# A nanobody against a bacterial GIY-YIG domain

The target was a bacterial GIY-YIG domain-containing protein, possibly a single domain of a longer chain. The site considered here combined beta strands with helices and a connecting loop near the C-terminus.

Target sequence: MWSIYIIRCGDRSLYTGISNNVAKRFAVHQSGSSKAAKYTRTRHPLRLVFTAEIGTKSAASRMEYCVKQLPKRTKENLVAGTISLSDLGLIKT

Starting nanobody (VHH): QVQLVESGGGLVQAGGSLRLSCAASGRTSSILRMAWFRRAPGKEREFVAAIILSDDSTYYTDSVKGRFTISRDHAKNTVSLQMNSLRPEDTAVYYCAAKLIGIRDTYDYASWGQGTRVTVSA

Co-folded model of the target and the binder:
């Protein structure tokens, strides 16, 4: 099961990623190790603010690409729950 | 499962204040976001406010900004809605809802309370 997740970074920016184990992947980001993304390693503190189960790795990868292209205001609405991935037409209802 | 129970509703005059509370029980560690919705007579349920439990970020619908404050008590697994400068149009049944980690976005709020009635008289 692959999920999409969003991290709130210390500079208030949002980082989008995918994983089959979000808790483990987020711990890697928190560690600041070379296995963490370059973007998050320099932008502590990090907070997990959104998750959603997607399915296959390829489906999650397509979702990640789409979400990364969204305006920040739209990503903030996803985090707030005022708009869903379904509302954006990114998953079937 | 997560169970939610609202309290604090009642009758208040316009310009007055109320504080709503939502107590969460069950698998509360799985909660990502808590929110308040309201349903006025003859209207559809609308979003009021939300709080993200990981970073305490808050969000409000425009009609309540500056008047309502959502907050939480980490120790008691409770979320509160402080409602100030109340207007007759705030009259509604207020519902607490929770989004859980790992739920598909199409089932965004999986847990709902029974609602607490708020009546604001002119």
């Amino acid at each position: 099961m692959w999920s999409i997740y969003i991290i709130r970074c210390g500079d208030r920016s949002l980082y989008t990623g995918i994983s089959n184990n979000v808790a483990k992947r987020f711990a890697v980001h928190q560690s600041g190790s070379s296995k963490a993304a370059k973007y998050t390693r320099t932008r502590h503190p990090l907070r997990l603010v959104f998750t959603a189960e997607i399915g296959t790795k390829s489906a999650a990868s397509r979702m990640e690409y789409c979400v990364k292209q969204l305006p920040k205001r739209t990503k903030e609405n996803l985090v707030a729950g005022t708009i869903s991935l379904s509302d954006l037409g990114l998953i079937k209802t | 499962q997560v169970q939610l129970v609202e309290s604090g509703g009642g009758l208040v005059q316009a310009g007055g204040s109320l504080r709503l509370s939502c107590a969460a029980s069950g698998r509360t560690s799985s909660i990502l976001r808590m929110a308040w919705f309201r349903r006025a007579p003859g209207k559809e349920r609308e979003f009021v406010a939300a709080i993200i439990l990981s970073d305490d970020s808050t969000y409000y619908t425009d009609s309540v900004k500056g008047r309502f404050t959502i907050s939480r008590d980490h120790a008691k697994n409770t979320v509160s809605l402080q409602m100030n400068s109340l207007r007759p149009e705030d009259t509604a049944v207020y519902y607490c809802a929770a989004k859980l980690i790992g739920i598909r976005d199409t089932y965004d709020y999986a847990s709902w309370g029974q609602g607490t009635r708020v009546t604001v008289s002119a």

Every structure and every effect on binding came from prediction, and none was measured. Numbering runs sequentially along each chain, not by an antibody scheme. Each step mutated the parent, meaning the best binder so far. The starting nanobody could not be placed on the target with confidence.

## The CDR loops

Step 1 made p.Tyr59Lys in CDR2, where the tyrosine had no assignable partners. Introduced into the binder, it compromised the predicted affinity and was dropped. A flexible cation had replaced an aromatic ring, but with neither design reliably docked, no contact explained the loss.

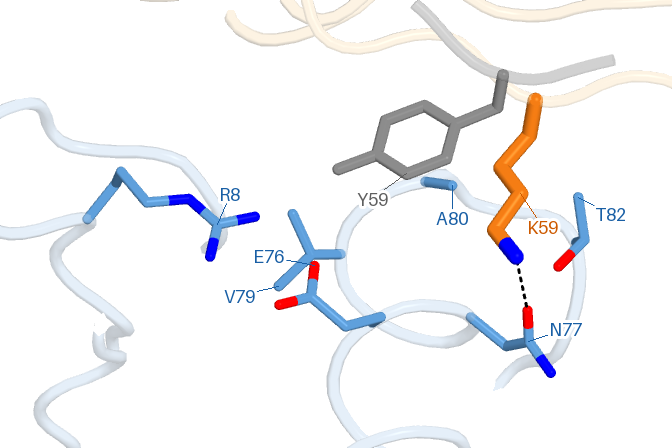
Binder p.Tyr59Lys, with the old side chain gray, the new one orange, and target residues including Arg8, Glu76 and Val79 blue. Here and below, any dashes link polar atoms that lie close in one sampled model; a bond that most other predictions lack is treated as absent in the text.

In step 2, p.Gly102Lys was built from the same parent, at a CDR3 glycine of unknown contacts. It was modelled as the weaker binder, and its placement stayed uncertain. Glycine permits backbone angles that lysine disfavors, which may have mattered to the loop.

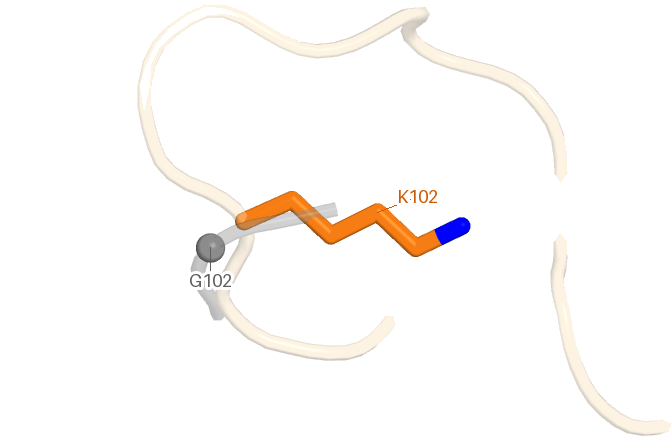
Binder p.Gly102Lys, with the parent overlaid on the new pose and no target residue near enough to draw.

Step 3, p.Ile52Trp, enlarged a CDR2 side chain whose partners were likewise undefined. All told, the variant was predicted to bind more weakly. The indole may have been too bulky, though no dependable pose showed this.

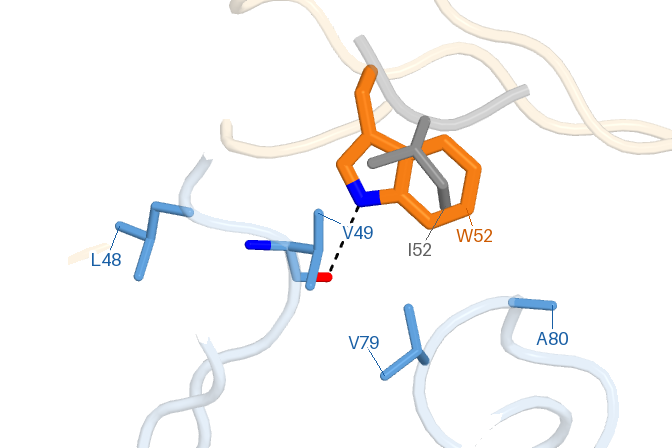
Binder p.Ile52Trp with target Leu48, Val49, Val79 and Ala80.

Step 4, p.Leu32Phe/p.Ser57Gly/p.Asp105Gly, changed one residue in each CDR, none with established contacts. Together the mutations lowered the computed affinity, and docking remained unresolved. The glycines might have loosened their loops, but their effect could not be separated from the phenylalanine's.

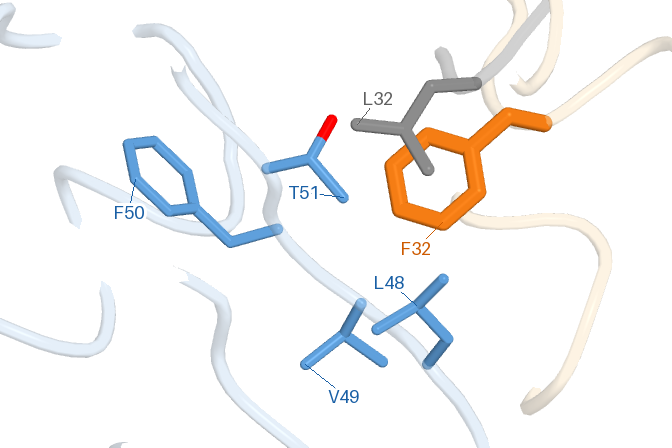
Binder p.Leu32Phe with target Leu48, Val49, Phe50 and Thr51.

For step 5, p.Thr106Leu replaced a small polar CDR3 residue, again without known partners, with a hydrophobic one. The variant was the stronger binder in the prediction and became the parent. It adopted a credible pose, yet Leu106 only grazed target Ser86, too little to explain the gain.

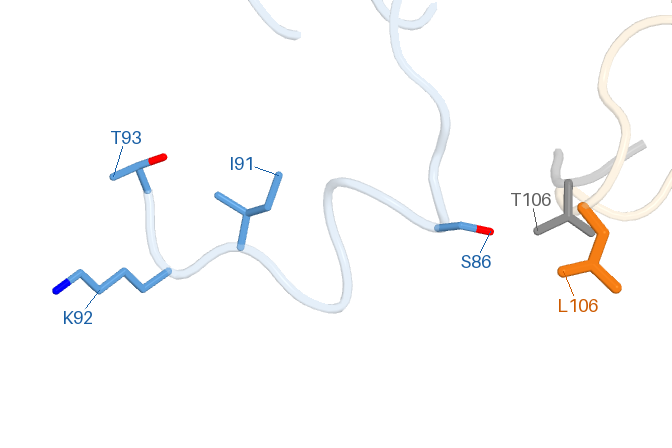
Binder p.Thr106Leu with target Ser86, Ile91, Lys92 and Thr93.

## CDR3 between the target's strand and C-terminal segment

Step 6 was p.Asp56Gly/p.Lys99His/p.Ile101Arg. Asp56 in CDR2 had no persistent partner, while in CDR3 Lys99 lay against target Phe50 and Ile101 brushed target Thr51. Overall, the variant was predicted to bind far more weakly. It no longer docked reliably, perhaps because the altered CDR3 fitted the strand poorly, although no single mutation could be blamed.

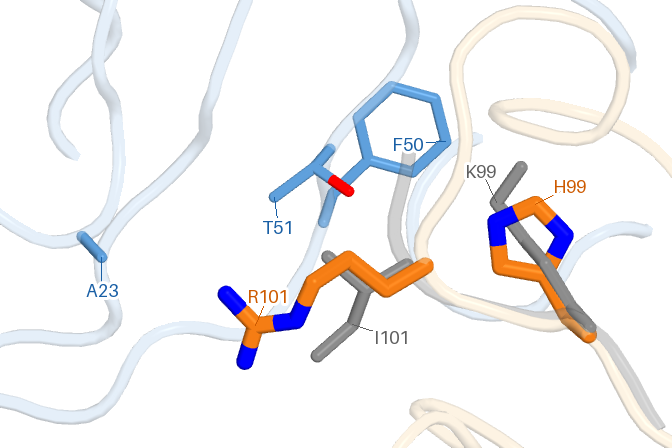
Binder p.Lys99His/p.Ile101Arg overlaid on the parent's pose, with target Ala23, Phe50 and Thr51.

Step 7 made p.Tyr59Leu/p.Arg104Val/p.Asp105Phe. Tyr59 had hydrogen-bonded to target Arg8 and Glu76 while resting on Glu76 and Ala80. In CDR3, Arg104 had bonded to the target backbone at Ile54, and Asp105 to that at Leu85 and Ser86, while touching Ser84 and Leu85. These mutations severely compromised the expected affinity and left no trustworthy pose. None of the new side chains could form hydrogen bonds, a plausible shared cause.

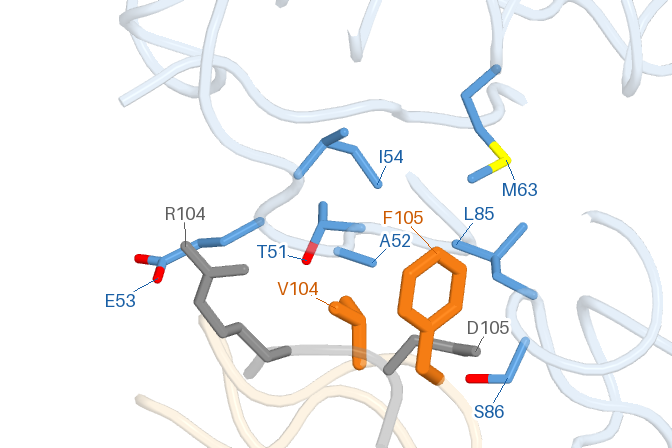
Binder p.Arg104Val/p.Asp105Phe overlaid on the parent's pose, with target residues including Glu53, Ile54, Leu85 and Ser86.

In step 8, p.Asp108Asn neutralized a CDR3 residue that had just reached target Gly81. The variant was modelled as the weaker binder and was set aside. Its placement became uncertain, which so marginal a contact did not account for.

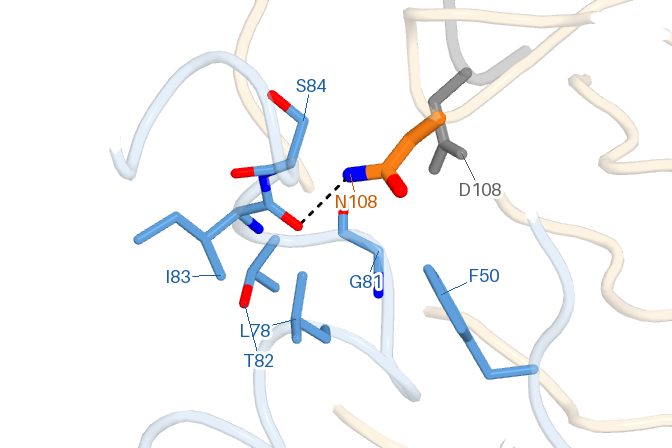
Binder p.Asp108Asn with target residues including Phe50, Gly81 and Ser84.

Step 9 was p.Arg33Ser/p.Asp105Asn/p.Leu106Arg. Arg33 in CDR1 had hydrogen-bonded to the backbone of target Val79 and leaned on Ala80 and Gly81. Binder Asp105 had held the target backbone at Leu85 and Ser86, with Leu106 skimming the latter. All told, predicted binding was far weaker, and the pose was no longer defined. Serine probably lacked arginine's reach, and asparagine lacked the negative charge that suits the start of a helix, but neither was tested alone.

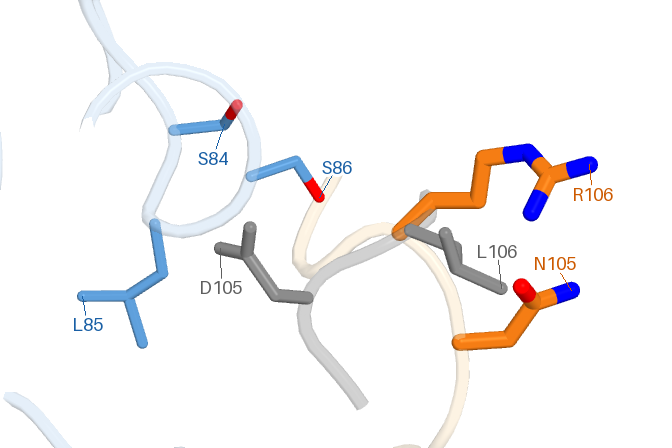
Binder p.Asp105Asn/p.Leu106Arg overlaid on the parent's pose, with target Ser84, Leu85 and Ser86.

Step 10, p.Lys99Arg/p.Leu106Thr/p.Asp108Asn, stayed within CDR3. Lys99 had rested on target Phe50, while Leu106 and Asp108 lightly touched target Ser86 and Gly81, respectively. Introduced together, the mutations improved the predicted affinity and were carried forward. Arg99 now hydrogen-bonded to the backbone of target Thr51, the restored Thr106 grazed target Ile91, and Asn108 brushed target Gly81 and Ser84. The new backbone bond was an attractive explanation, especially as p.Asp108Asn alone had been unfavorable, but the mutations may have depended on one another.

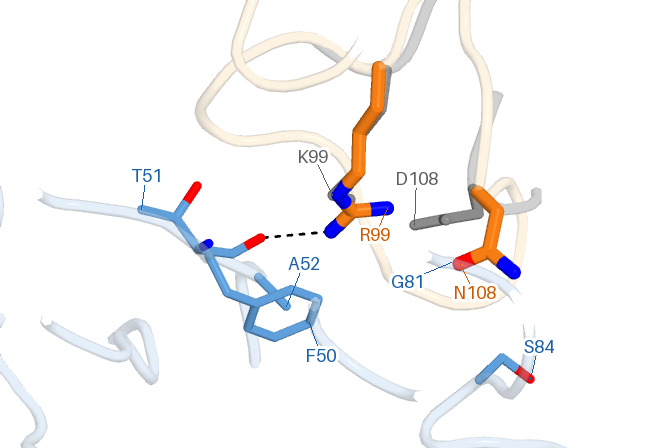
Binder p.Lys99Arg/p.Asp108Asn with target Phe50, Thr51, Ala52, Gly81 and Ser84.

## The target's exposed backbone

Step 11 built p.Arg33Asn from this parent, in which Arg33 bonded to the backbone of target Val79 and Ala80 and lay against Ala80. It was computed to be the weaker binder. Asn33 kept only the bond to Ala80. Binder Arg99 also rearranged, trading its bond to target Thr51 for contact with Phe50 and a bond to the Leu78 backbone, while binder Tyr109 settled against target Gly81. These gains apparently did not make up for the lost bonds.

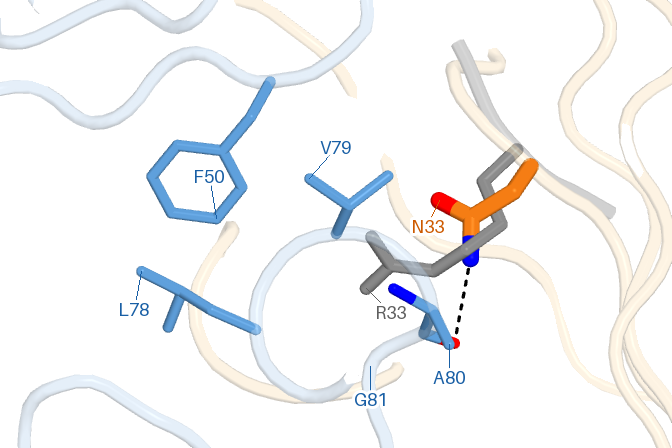
Binder p.Arg33Asn with target residues including Leu78, Val79, Ala80 and Gly81.

Step 12 was p.Met34Val/p.Leu53Met/p.Ile103Ser. Met34 in CDR1 and Leu53 in CDR2 had no lasting target contacts, and Ile103 in CDR3 only skimmed target Thr51, Ala52 and Glu53. Taken as a whole, the variant was predicted to bind more strongly, and it became the parent. Val34 and Met53 still had no steady partners, but Ser103 formed a main-chain hydrogen bond with the backbone of target Glu53. The smaller residue may have let the loop approach the strand, though indirect effects of the other mutations remained possible.

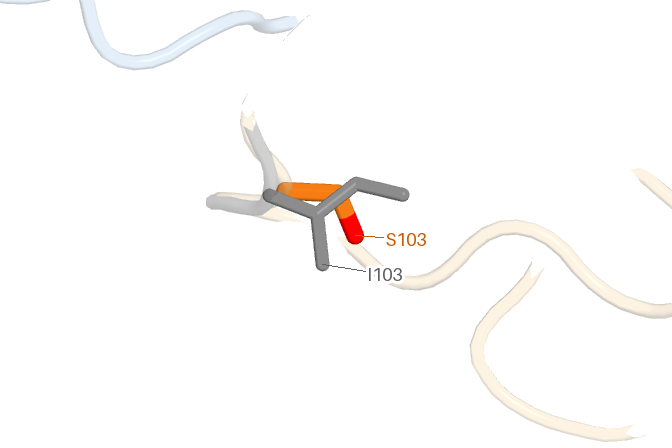
Binder p.Ile103Ser, with no target residue near enough to draw.

## CDR2, CDR3 and the target's charged side chains

Step 13 made p.Ile52Leu/p.Tyr59Asn/p.Arg99Thr. Ile52 had sat against target Val49 and Val79. Tyr59 had bonded to target Arg8 and Glu76 and covered Glu76, Val79 and Ala80, and Arg99 had held the backbone of target Thr51. In the binder, this combination sharply reduced the modelled affinity, and no reliable pose remained. Asparagine and threonine were probably too short to preserve those bonds, and leucine's different branching may have disturbed the hydrophobic fit.

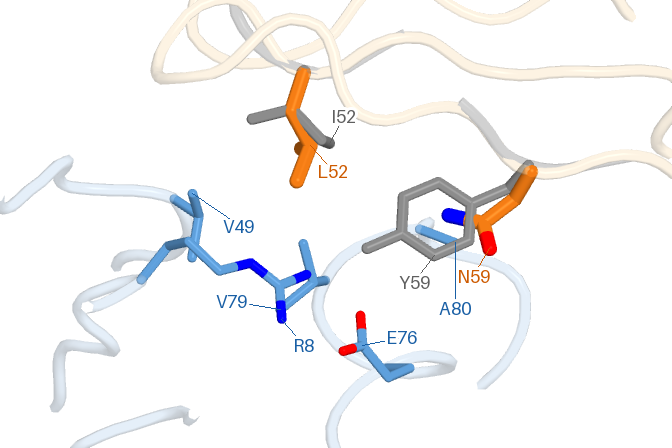
Binder p.Ile52Leu/p.Tyr59Asn overlaid on the parent's pose, with target Arg8, Val49, Glu76, Val79 and Ala80.

In step 14, p.Asp55Trp/p.Arg99Tyr/p.Arg104Tyr exchanged charged residues for aromatic ones. Asp55 in CDR2 had formed salt bridges with target Arg8 and Arg12 and touched Arg47. Arg99 had bonded to target Thr51, and Arg104 lay along target Glu53. The variant was by far the weaker binder in the prediction and could not be placed with confidence. Bulky neutral rings presumably made poor partners for these charged and polar groups, though their separate costs were unknown.

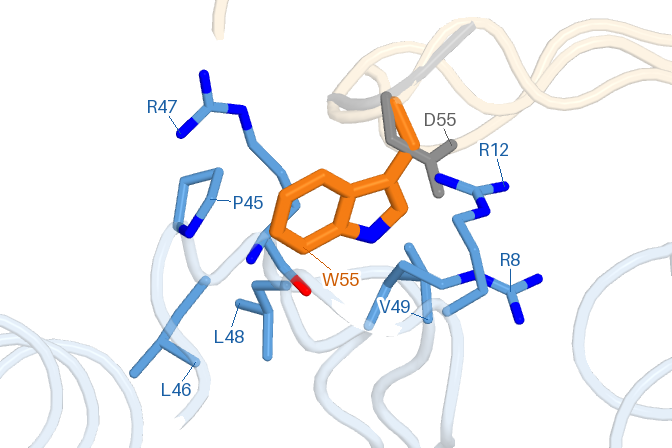
Binder p.Asp55Trp overlaid on the parent's pose, with target residues including Arg8, Arg12 and Arg47.

Step 15, p.Arg99Lys/p.Ser103Ile/p.Asn108Asp, returned CDR3 to its starting sequence. Arg99 and Ser103 had bonded to the target backbone at Thr51 and Glu53, whereas Asn108 had no stable partner. All told, the variant was expected to bind far more weakly. It still docked, but Lys99 merely brushed target Thr51, Ile103 skimmed target Thr51 to Glu53, and Asp108 made no lasting contact. Binder Val34 and Met53 were therefore insufficient on their own, and the bonds along the strand probably mattered.

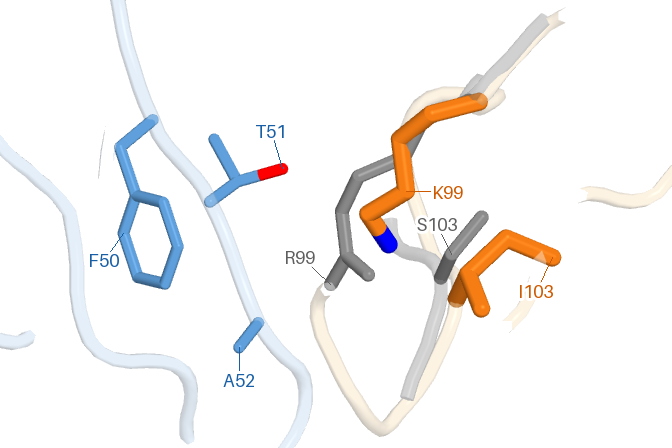
Binder p.Arg99Lys/p.Ser103Ile with target Phe50, Thr51 and Ala52.

Step 16, p.Arg104Glu, reversed the charge of the CDR3 residue lying against target Glu53. Introduced alone, it compromised the predicted affinity. Glu104 put its carboxylate close to that of target Glu53, making repulsion the likely cause.

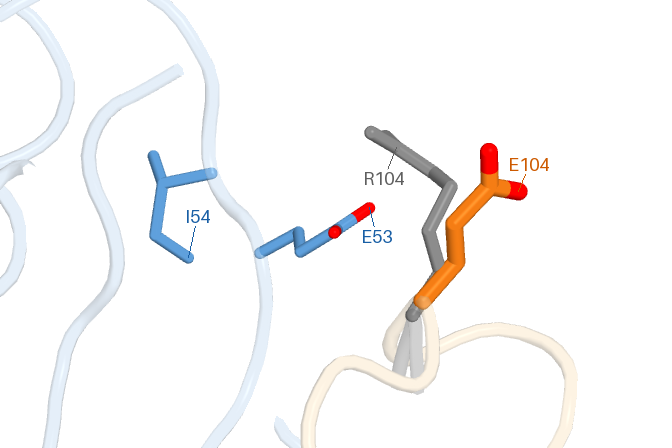
Binder p.Arg104Glu with target Glu53 and Ile54.

Step 17 built p.Ser54Arg/p.Tyr59Arg/p.Tyr107Phe from the parent. Ser54 in CDR2 had hydrogen-bonded to the backbone of target Leu48, Tyr59 had bridged target Arg8 and Glu76, and Tyr107 in CDR3 had rested on target Ser84. The variant was modelled as much the weaker binder, without a dependable pose. The arginines may have crowded CDR2 and been repelled by the target's own arginines; the loss of the Tyr107 hydroxyl could not be judged separately.

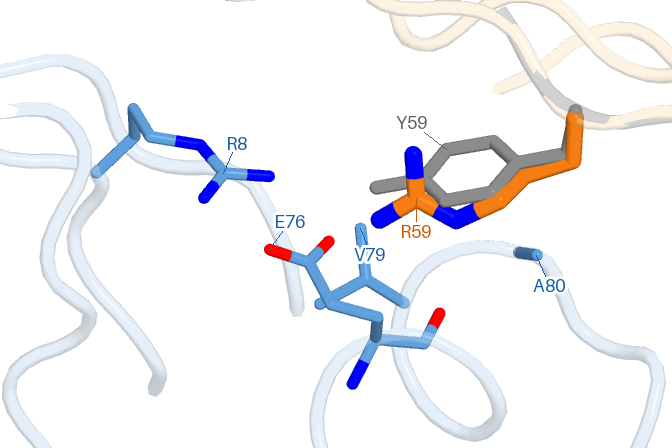
Binder p.Tyr59Arg overlaid on the parent's pose, with target Arg8, Glu76, Val79 and Ala80.

## The interface as a whole

The best design came from step 12 and differed from the start by p.Met34Val/p.Leu53Met/p.Lys99Arg/p.Ile103Ser/p.Asp108Asn. Its predicted binding was far better than the starting nanobody's, although confidence in the interface was only moderate.

Final nanobody: QVQLVESGGGLVQAGGSLRLSCAASGRTSSILRVAWFRRAPGKEREFVAAIIMSDDSTYYTDSVKGRFTISRDHAKNTVSLQMNSLRPEDTAVYYCAARLIGSRDTYNYASWGQGTRVTVSA

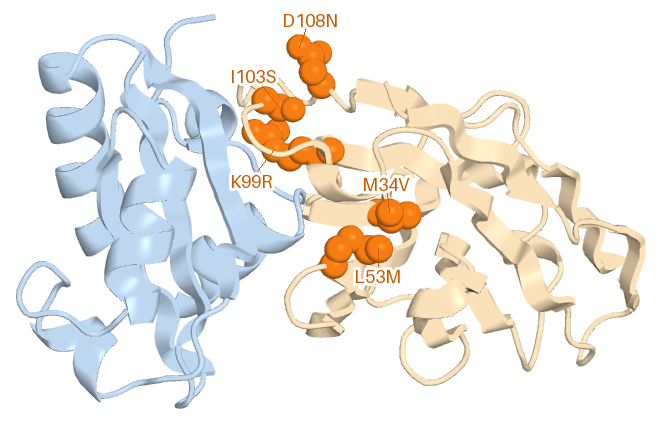
The final complex, with the target pale blue, the binder pale orange, and side chains that differ from the start as orange spheres.

The predictions favored a CDR3 that engaged the target's backbone. Long, basic Arg99 and the main chain of Gly102 bonded to target Thr51, and small Ser103 paired with target Glu53. Arginine suited binder position 104 better than glutamate, while Asp105 and Tyr107 met the target around Ser84 and Leu85. In CDR1, Leu32 covered target Val49 and Phe50, and position 33 favored arginine's reach toward target Val79 and Ala80.

In CDR2, the favored design offered aliphatic Ile52 to target Val49 and Val79, small polar Ser54 and Ser57 to target Leu48 and Arg12, and acidic Asp55 to the target's arginine cluster. Tyr59 supplied both a ring for packing and a hydroxyl for target Arg8 and Glu76, and framework Phe47 rested on target Thr82.

The predictions argued against shortening binder Arg33 to asparagine, placing an acid beside target Glu53, or putting lysine at binder position 102 or tryptophan at 52. They also disfavored replacing binder Asp55, Tyr59, Arg99 or Asp105, though that evidence came mostly from combined mutations.